The target is an ABM domain-containing protein from Actinomycetes. Its binding site spans a helical face rich in phenylalanines, a short loop and the neighbouring strands.

Target sequence: MARCFQSVGLTPAEHRDDFVRAARKTGRESVANEPGSYRFEVIADETDPDLFYLNEVYADLDAFNTHADGPYFSAFFAEASAYAEGPKWLMRGTLVGDGVA

Starting design, a 93-residue minibinder: MTAFERRVRELRRIFSRYPRKEAVKRAARYLAEFYPGVPVEKIERRVRWLVYYKTPEYPGDDEDEDIFIGQLISPERFADMIGILEAELEAAQ

The two are predicted to dock like this:
Amino acid sequence: MARCFQSVGLTPAEHRDDFVRAARKTGRESVANEPGSYRFEVIADETDPDLFYLNEVYADLDAFNTHADGPYFSAFFAEASAYAEGPKWLMRGTLVGDGVA
Amino acid sequence: MTAFERRVRELRRIFSRYPRKEAVKRAARYLAEFYPGVPVEKIERRVRWLVYYKTPEYPGDDEDEDIFIGQLISPERFADMIGILEAELEAAQ
């Protein structure tokens, strides 16, 4: 069953667009090029403009580790870690069912 | 043994001896000796970011007194993590 991870981080206001661009690029490239990477979604908090959530879904833990050790996450880390605080893991789980409609 | 391999050994010793939260702070101070162009608080941020992302099974800063990263991930994954970290510190100088 697919593994789900959700995290939250803080991004200074002057880097908000940079964070969104980098995180969305990482998500697109990971889903397109890493077979076990199913979702990588960037979610802005409804009230705090500095808070962003990442929703990440993988085939299994090995797929998460492949993503975490891979070139797309490494590029995201290189950019985001210069200014963003985090991550804090909020949730870990498995999708009930296949997670795809 | 290369200078990189020596730093990996020392960092792994720090992350095996100290809980994750304190180990991050100590690792940042150790690395600051090798990357003087990067403020120590920015080194600490990068260390924390990478360490916490790669250990999702251990959530949150506030729950870290019994988490010893050097004992929980393989030496090979630890060395790879340090390689990623130091490439970024080199670029940030």

The binder meets this site with helix 3, the loop after it and helix 4. All structures and binding effects here come from computation, so none should be taken as an experimental result.

The first design combines R45S and R46T, and modelled with the target it appears to be a far weaker binder than the start. Both arginines sit on binder helix 3. Arg45 forms a salt bridge with target Glu85, hydrogen-bonds to the Ala82 backbone and rests against Tyr83, while Arg46 hydrogen-bonds to target Ser81. The shorter replacements probably cannot reach these partners, but the variant has no reliable placement and neither change can be blamed alone.

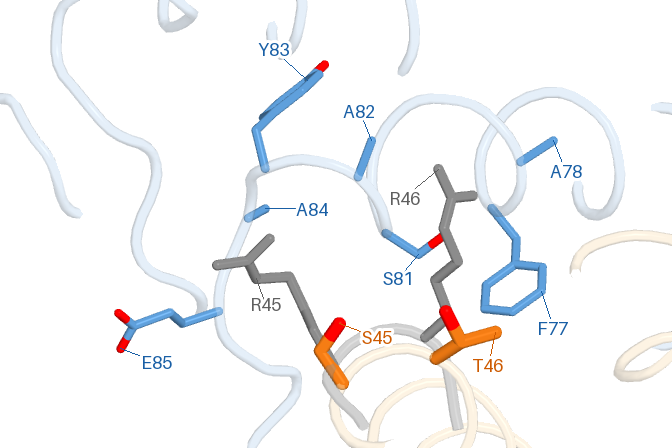
R45S and R46T beside target Phe77, Ala78 and Ser81 through Glu85, with old side chains gray, new ones orange and target residues blue. Throughout, dashed lines are the polar contacts of just the one model drawn; a bond that most other predictions lack is treated as absent in the text.

Following Y53L, the binder is predicted to bind far more weakly than the start. Tyr53, on binder helix 3, nestles among target Phe64, Phe73, Pro87 and Trp89 and hydrogen-bonds to Glu56 and His67. Leucine has neither the ring nor the hydroxyl for this partly polar pocket, which may be why no convincing complex emerges.

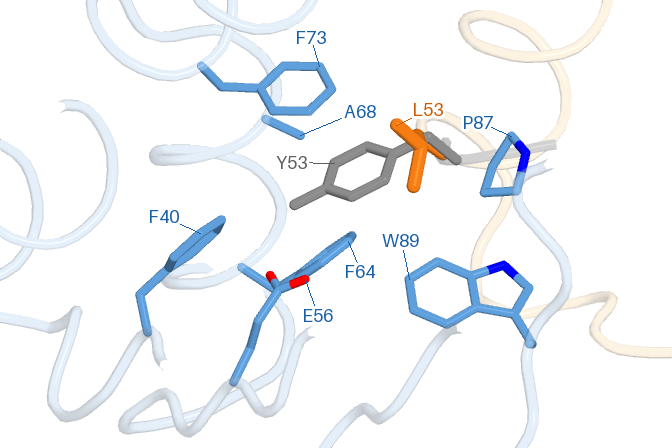
Y53L among target residues including Glu56, Phe64, Phe73 and Trp89.

The design bearing W49F and D80R far outperforms the start in predicted binding. On binder helix 3, Phe49 keeps the tryptophan's contacts with target Phe73, Phe76, Phe77 and Pro87, but gives up Gly86 and a hydrogen bond to the Ala84 backbone. On helix 4, Asp80 has no lasting partner, whereas Arg80 forms a salt bridge with target Asp69. A better-fitting ring, a complementary charge or both could be responsible. Both changes are carried forward.

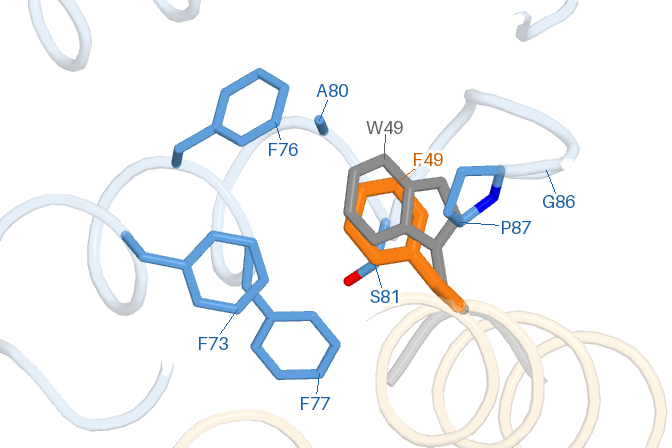
W49F with target Phe73, Phe76, Phe77, Pro87 and their neighbours.

With R77E and E88F, both on helix 4, the binder is expected to engage the target less tightly than the best design so far. Binder Arg77 hydrogen-bonds to target Asn65 and pairs with Asp69, while Glu77 only grazes Asn65. Phe88 keeps the glutamate's contacts with target Phe77 and Ala78 and adds Ser74. Reversing the charge near Asp69 is a plausible cost, though the two changes are not separated.

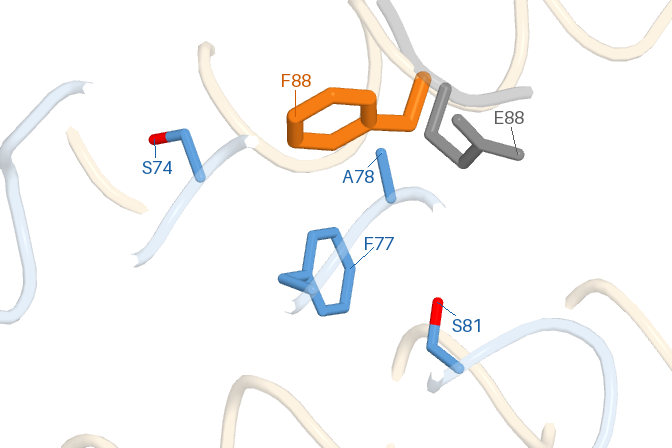
E88F beside target Ser74, Phe77, Ala78 and Ser81.

Judged against the best design so far, R46Y with P56F greatly diminishes predicted binding. Binder Arg46 lies along target Phe77, Ser81 and Ala82, and Pro56, in the binder's loop, tucks against target Phe5, Phe64 and Trp89. Either new ring might crowd its site, but the modelled complex is too uncertain to tell.

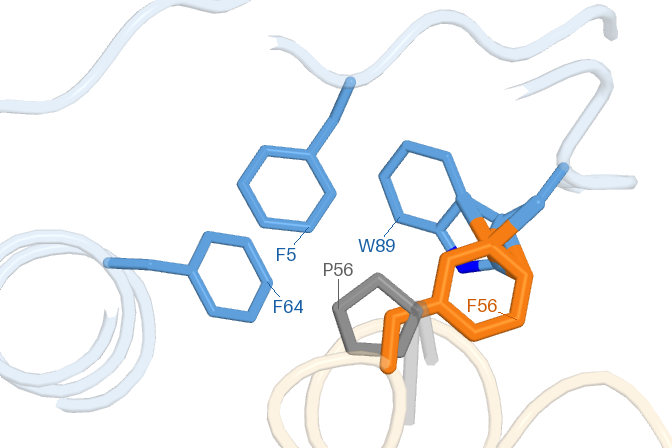
P56F with target Phe5, Phe64 and Trp89.

As for binding, the Y53A variant is predicted to be severely impaired relative to the best design so far. It finds no dependable position on the target. Alanine presumably leaves the tyrosine's aromatic pocket mostly empty, and it cannot replace the hydrogen bonds to target Glu56 and His67.

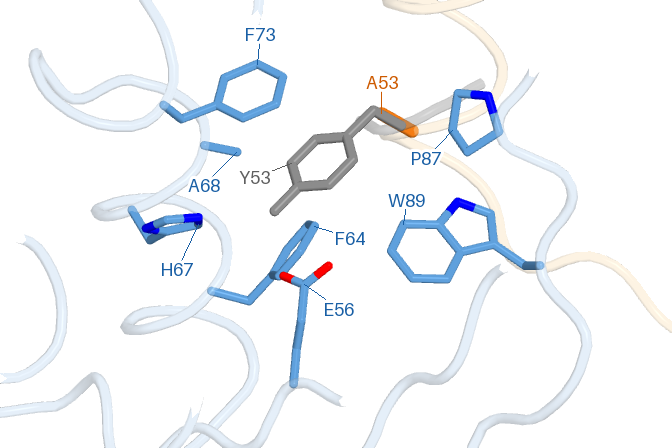
Y53A, laid onto the earlier design's pose, with target Glu56, Phe64, His67, Phe73 and Trp89.

Modelled in complex, the L85V variant looks a far weaker binder than the best design so far. Leucine and valine at this helix 4 position both merely brush target Phe77, so the direct contacts do not explain it. Elsewhere, binder Arg77 loses its salt bridge to target Asp69, and binder Arg80 stops resting on that aspartate. Valine is less comfortable in helices than leucine and may unsettle helix 4.

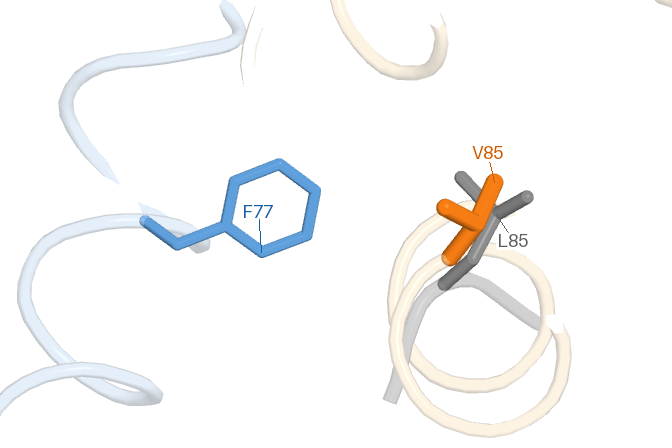
L85V near target Phe77.

After P59Y, the binder is predicted to bind more strongly than the best design so far. Proline at this loop position touches target Trp89 and Arg92, and tyrosine extends the contact to Leu90 and Met91. The larger, flat side chain seems to help by covering more of the target strand. P59Y is kept alongside W49F and D80R.

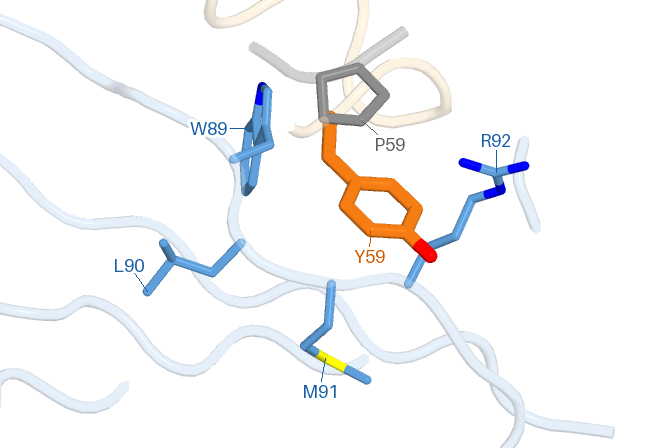
P59Y along target Trp89, Leu90, Met91 and Arg92.

The design bearing R45K and Y53S falls far short of the best design so far in computed binding. Its placement is unreliable. Lysine keeps the charge that suits target Glu85, though perhaps not arginine's hydrogen bond to the Ala82 backbone. Serine keeps a hydroxyl but is probably too short to reach target Glu56 and His67. The earlier changes at binder position 53 suggest that losing tyrosine could suffice, leaving lysine's effect unknown.

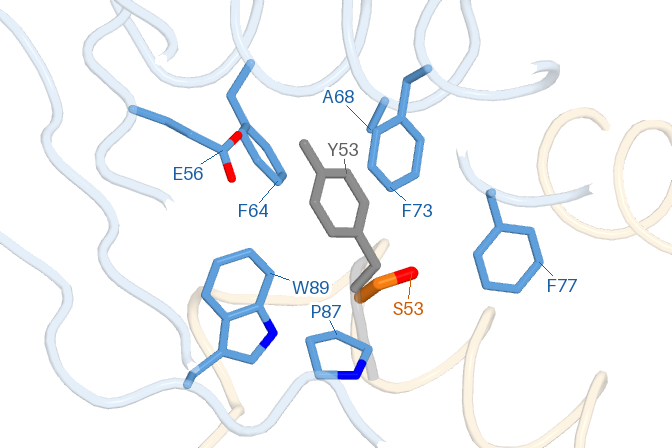
Y53S among target residues including Glu56, Phe64, Phe73 and Trp89.

Carrying E57I, the binder is expected to hold the target far less tightly than the best design so far. Glu57, in the binder's loop, forms a salt bridge with target Arg3, touches Leu61 and hydrogen-bonds through its backbone to Arg92. Isoleucine retains only a glancing contact with Arg92, and binder Tyr59 loses target Trp89 and Arg92. The glutamate may therefore help seat the surrounding loop.

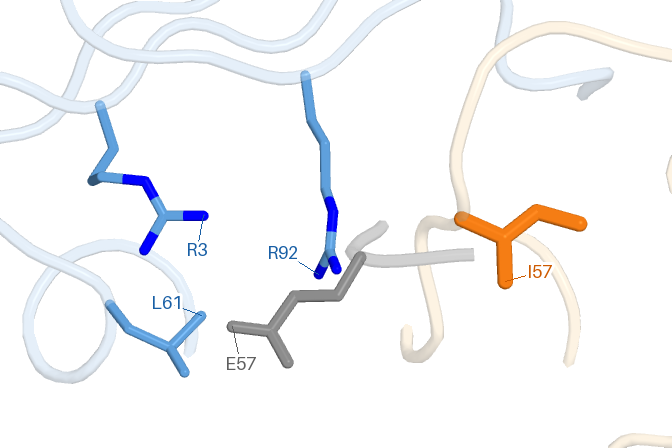
E57I with target Arg3, Leu61 and Arg92.

Compared with the best design so far, R48M brings a large drop in predicted binding. Arg48, on binder helix 3, forms a salt bridge with target Glu85, whereas methionine just skims Gly86. Binder Arg45 also loses its own bridge to Glu85. An uncharged, greasy side chain may be a poor neighbour for this acidic target loop.

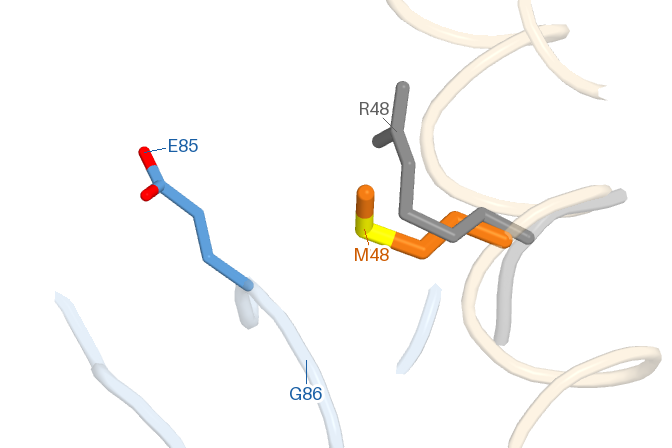
R48M beside target Glu85 and Gly86.

Predicted binding of the P56K variant is heavily impaired next to the best design so far. Lysine still meets proline's partners, target Phe5, Phe64 and Trp89, and its backbone hydrogen-bonds to Arg92. However, binder Glu57 loses its backbone bond to that arginine, and binder Tyr59 comes away from target Trp89 and Leu90. Proline's rigid ring probably holds the loop in a shape its neighbours need.

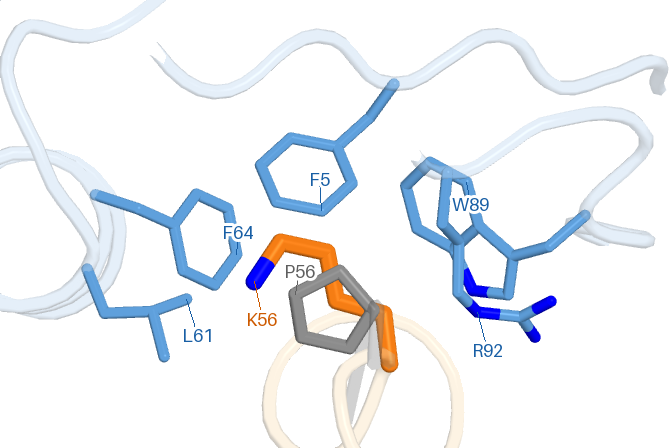
P56K with target Phe5, Leu61, Phe64, Trp89 and Arg92.

The D61Q variant, modelled with the target, seems a weaker binder than the best design so far. Asp61, in the binder's loop, pairs with target Lys88, while neutral glutamine finds no consistent partner. The lost charge attraction is the simplest reading.

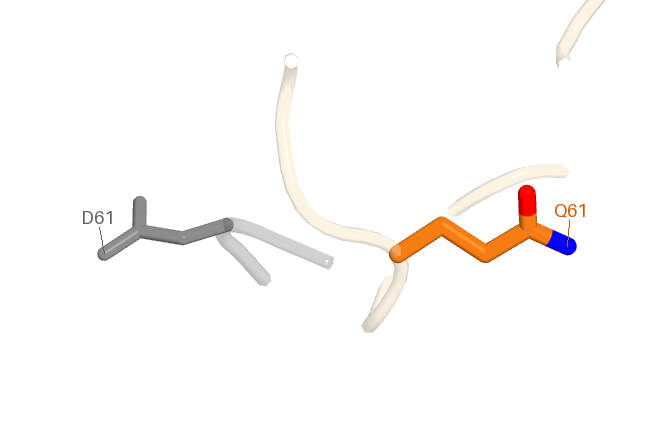
D61Q, with the old binder laid onto the new pose and no target residue close enough to draw.

Following G60V, the binder is expected to bind more weakly than the best design so far. Binder Gly60 makes a backbone-to-backbone hydrogen bond with target Trp89. Valine loses that bond and leans on Lys88 instead. Glycine's small size and flexibility probably let the loop lie close against the strand.

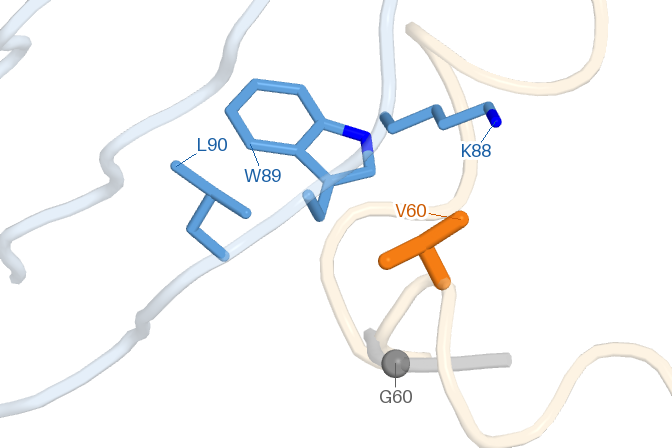
G60V beside target Lys88, Trp89 and Leu90.

The design bearing R45W underperforms the best design so far in predicted binding by a wide margin. No trustworthy complex is found. Tryptophan cannot reproduce arginine's salt bridge to target Glu85, and its rigid bulk may fit poorly by Ala82 and Tyr83. Here a change at binder position 45 stands alone, which makes the case for arginine more direct.

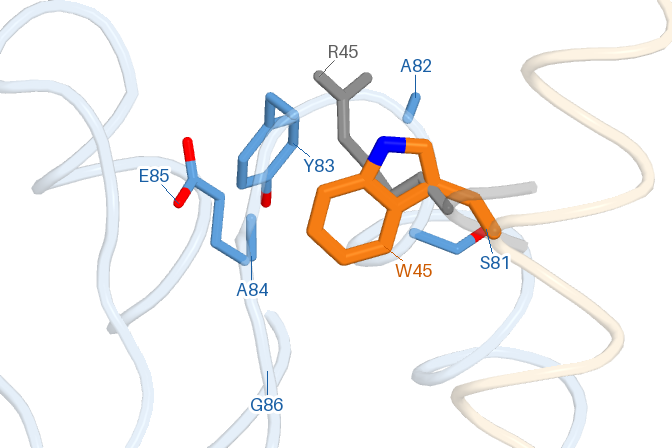
R45W with target Ser81 through Gly86.

With R48K, the binder is predicted to engage the target about as tightly as the best design so far. Lysine loses arginine's salt bridge to target Glu85 and has no stable target contact, so that bridge appears dispensable. Unlike methionine, it preserves the bridge from binder Arg45, suggesting that positive charge nearby is what matters. Arg48 stays.

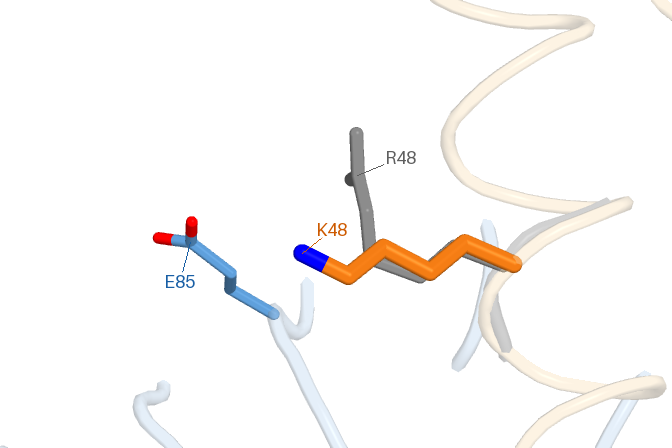
R48K near target Glu85.

Judged against the best design so far, E88A greatly improves predicted binding. Alanine on binder helix 4 keeps the glutamate's contacts with target Phe77 and Ala78, while binder Arg46 gains hydrogen bonds to target Ser81 and the Ala78 backbone. A small, uncharged side chain plausibly suits this nonpolar patch. The same Arg46 bonds appear in the R77E and E88F design, so they do not guarantee a gain. E88A is kept.

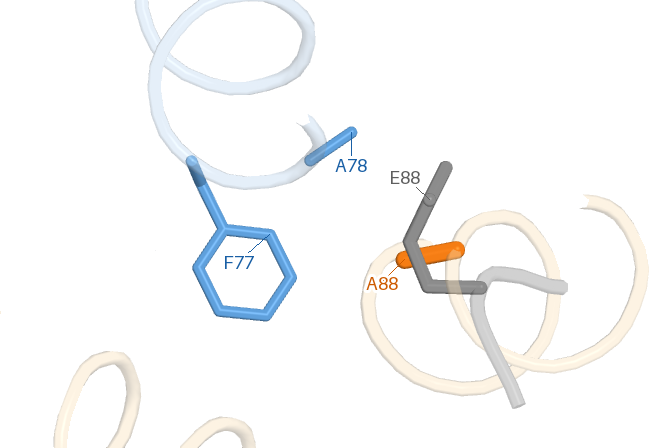
E88A beside target Phe77 and Ala78.

The best design overall carries W49F, P59Y, D80R and E88A. It is predicted to bind far better than the start, and its interface is modelled with confidence.

Final sequence: MTAFERRVRELRRIFSRYPRKEAVKRAARYLAEFYPGVPVEKIERRVRFLVYYKTPEYYGDDEDEDIFIGQLISPERFARMIGILEAALEAAQ

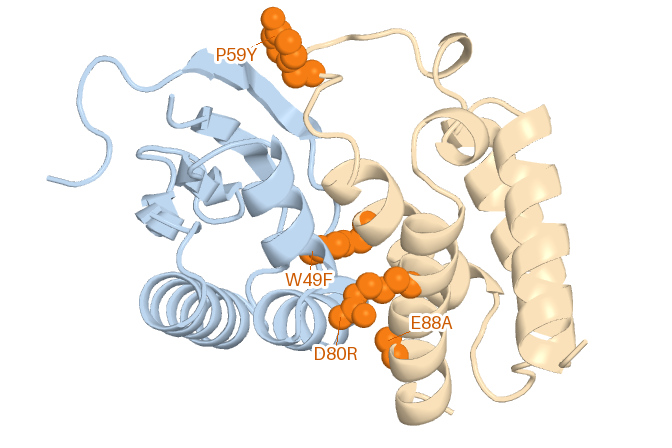
The whole final complex, with the target pale blue, the binder pale orange and side chains that differ from the start as orange spheres.

The predictions favor an aromatic core on binder helix 3. Tyr53 supplies both a ring for the target's pocket and a hydroxyl for Glu56 and His67, while Phe49, tested only together with Arg80, sits among the target's phenylalanines. Around this core they favor complementary charges: Arg45 and either arginine or lysine at 48 near target Glu85, Arg77 and Arg80 near target Asp69, and Asp61 opposite target Lys88.

In the binder's loop, the preferred set is a rigid Pro56, Glu57, a broad Tyr59 and a flexible Gly60, lying along the target strand from Trp89 to Arg92. Helix 4 does best with a small alanine at 88 and with Leu85 retained, despite its slight contact. The changes to avoid are shrinking Tyr53, neutralizing the charges at 45, 48, 57 or 61, replacing the loop's Pro56 or Gly60, and putting valine at 85.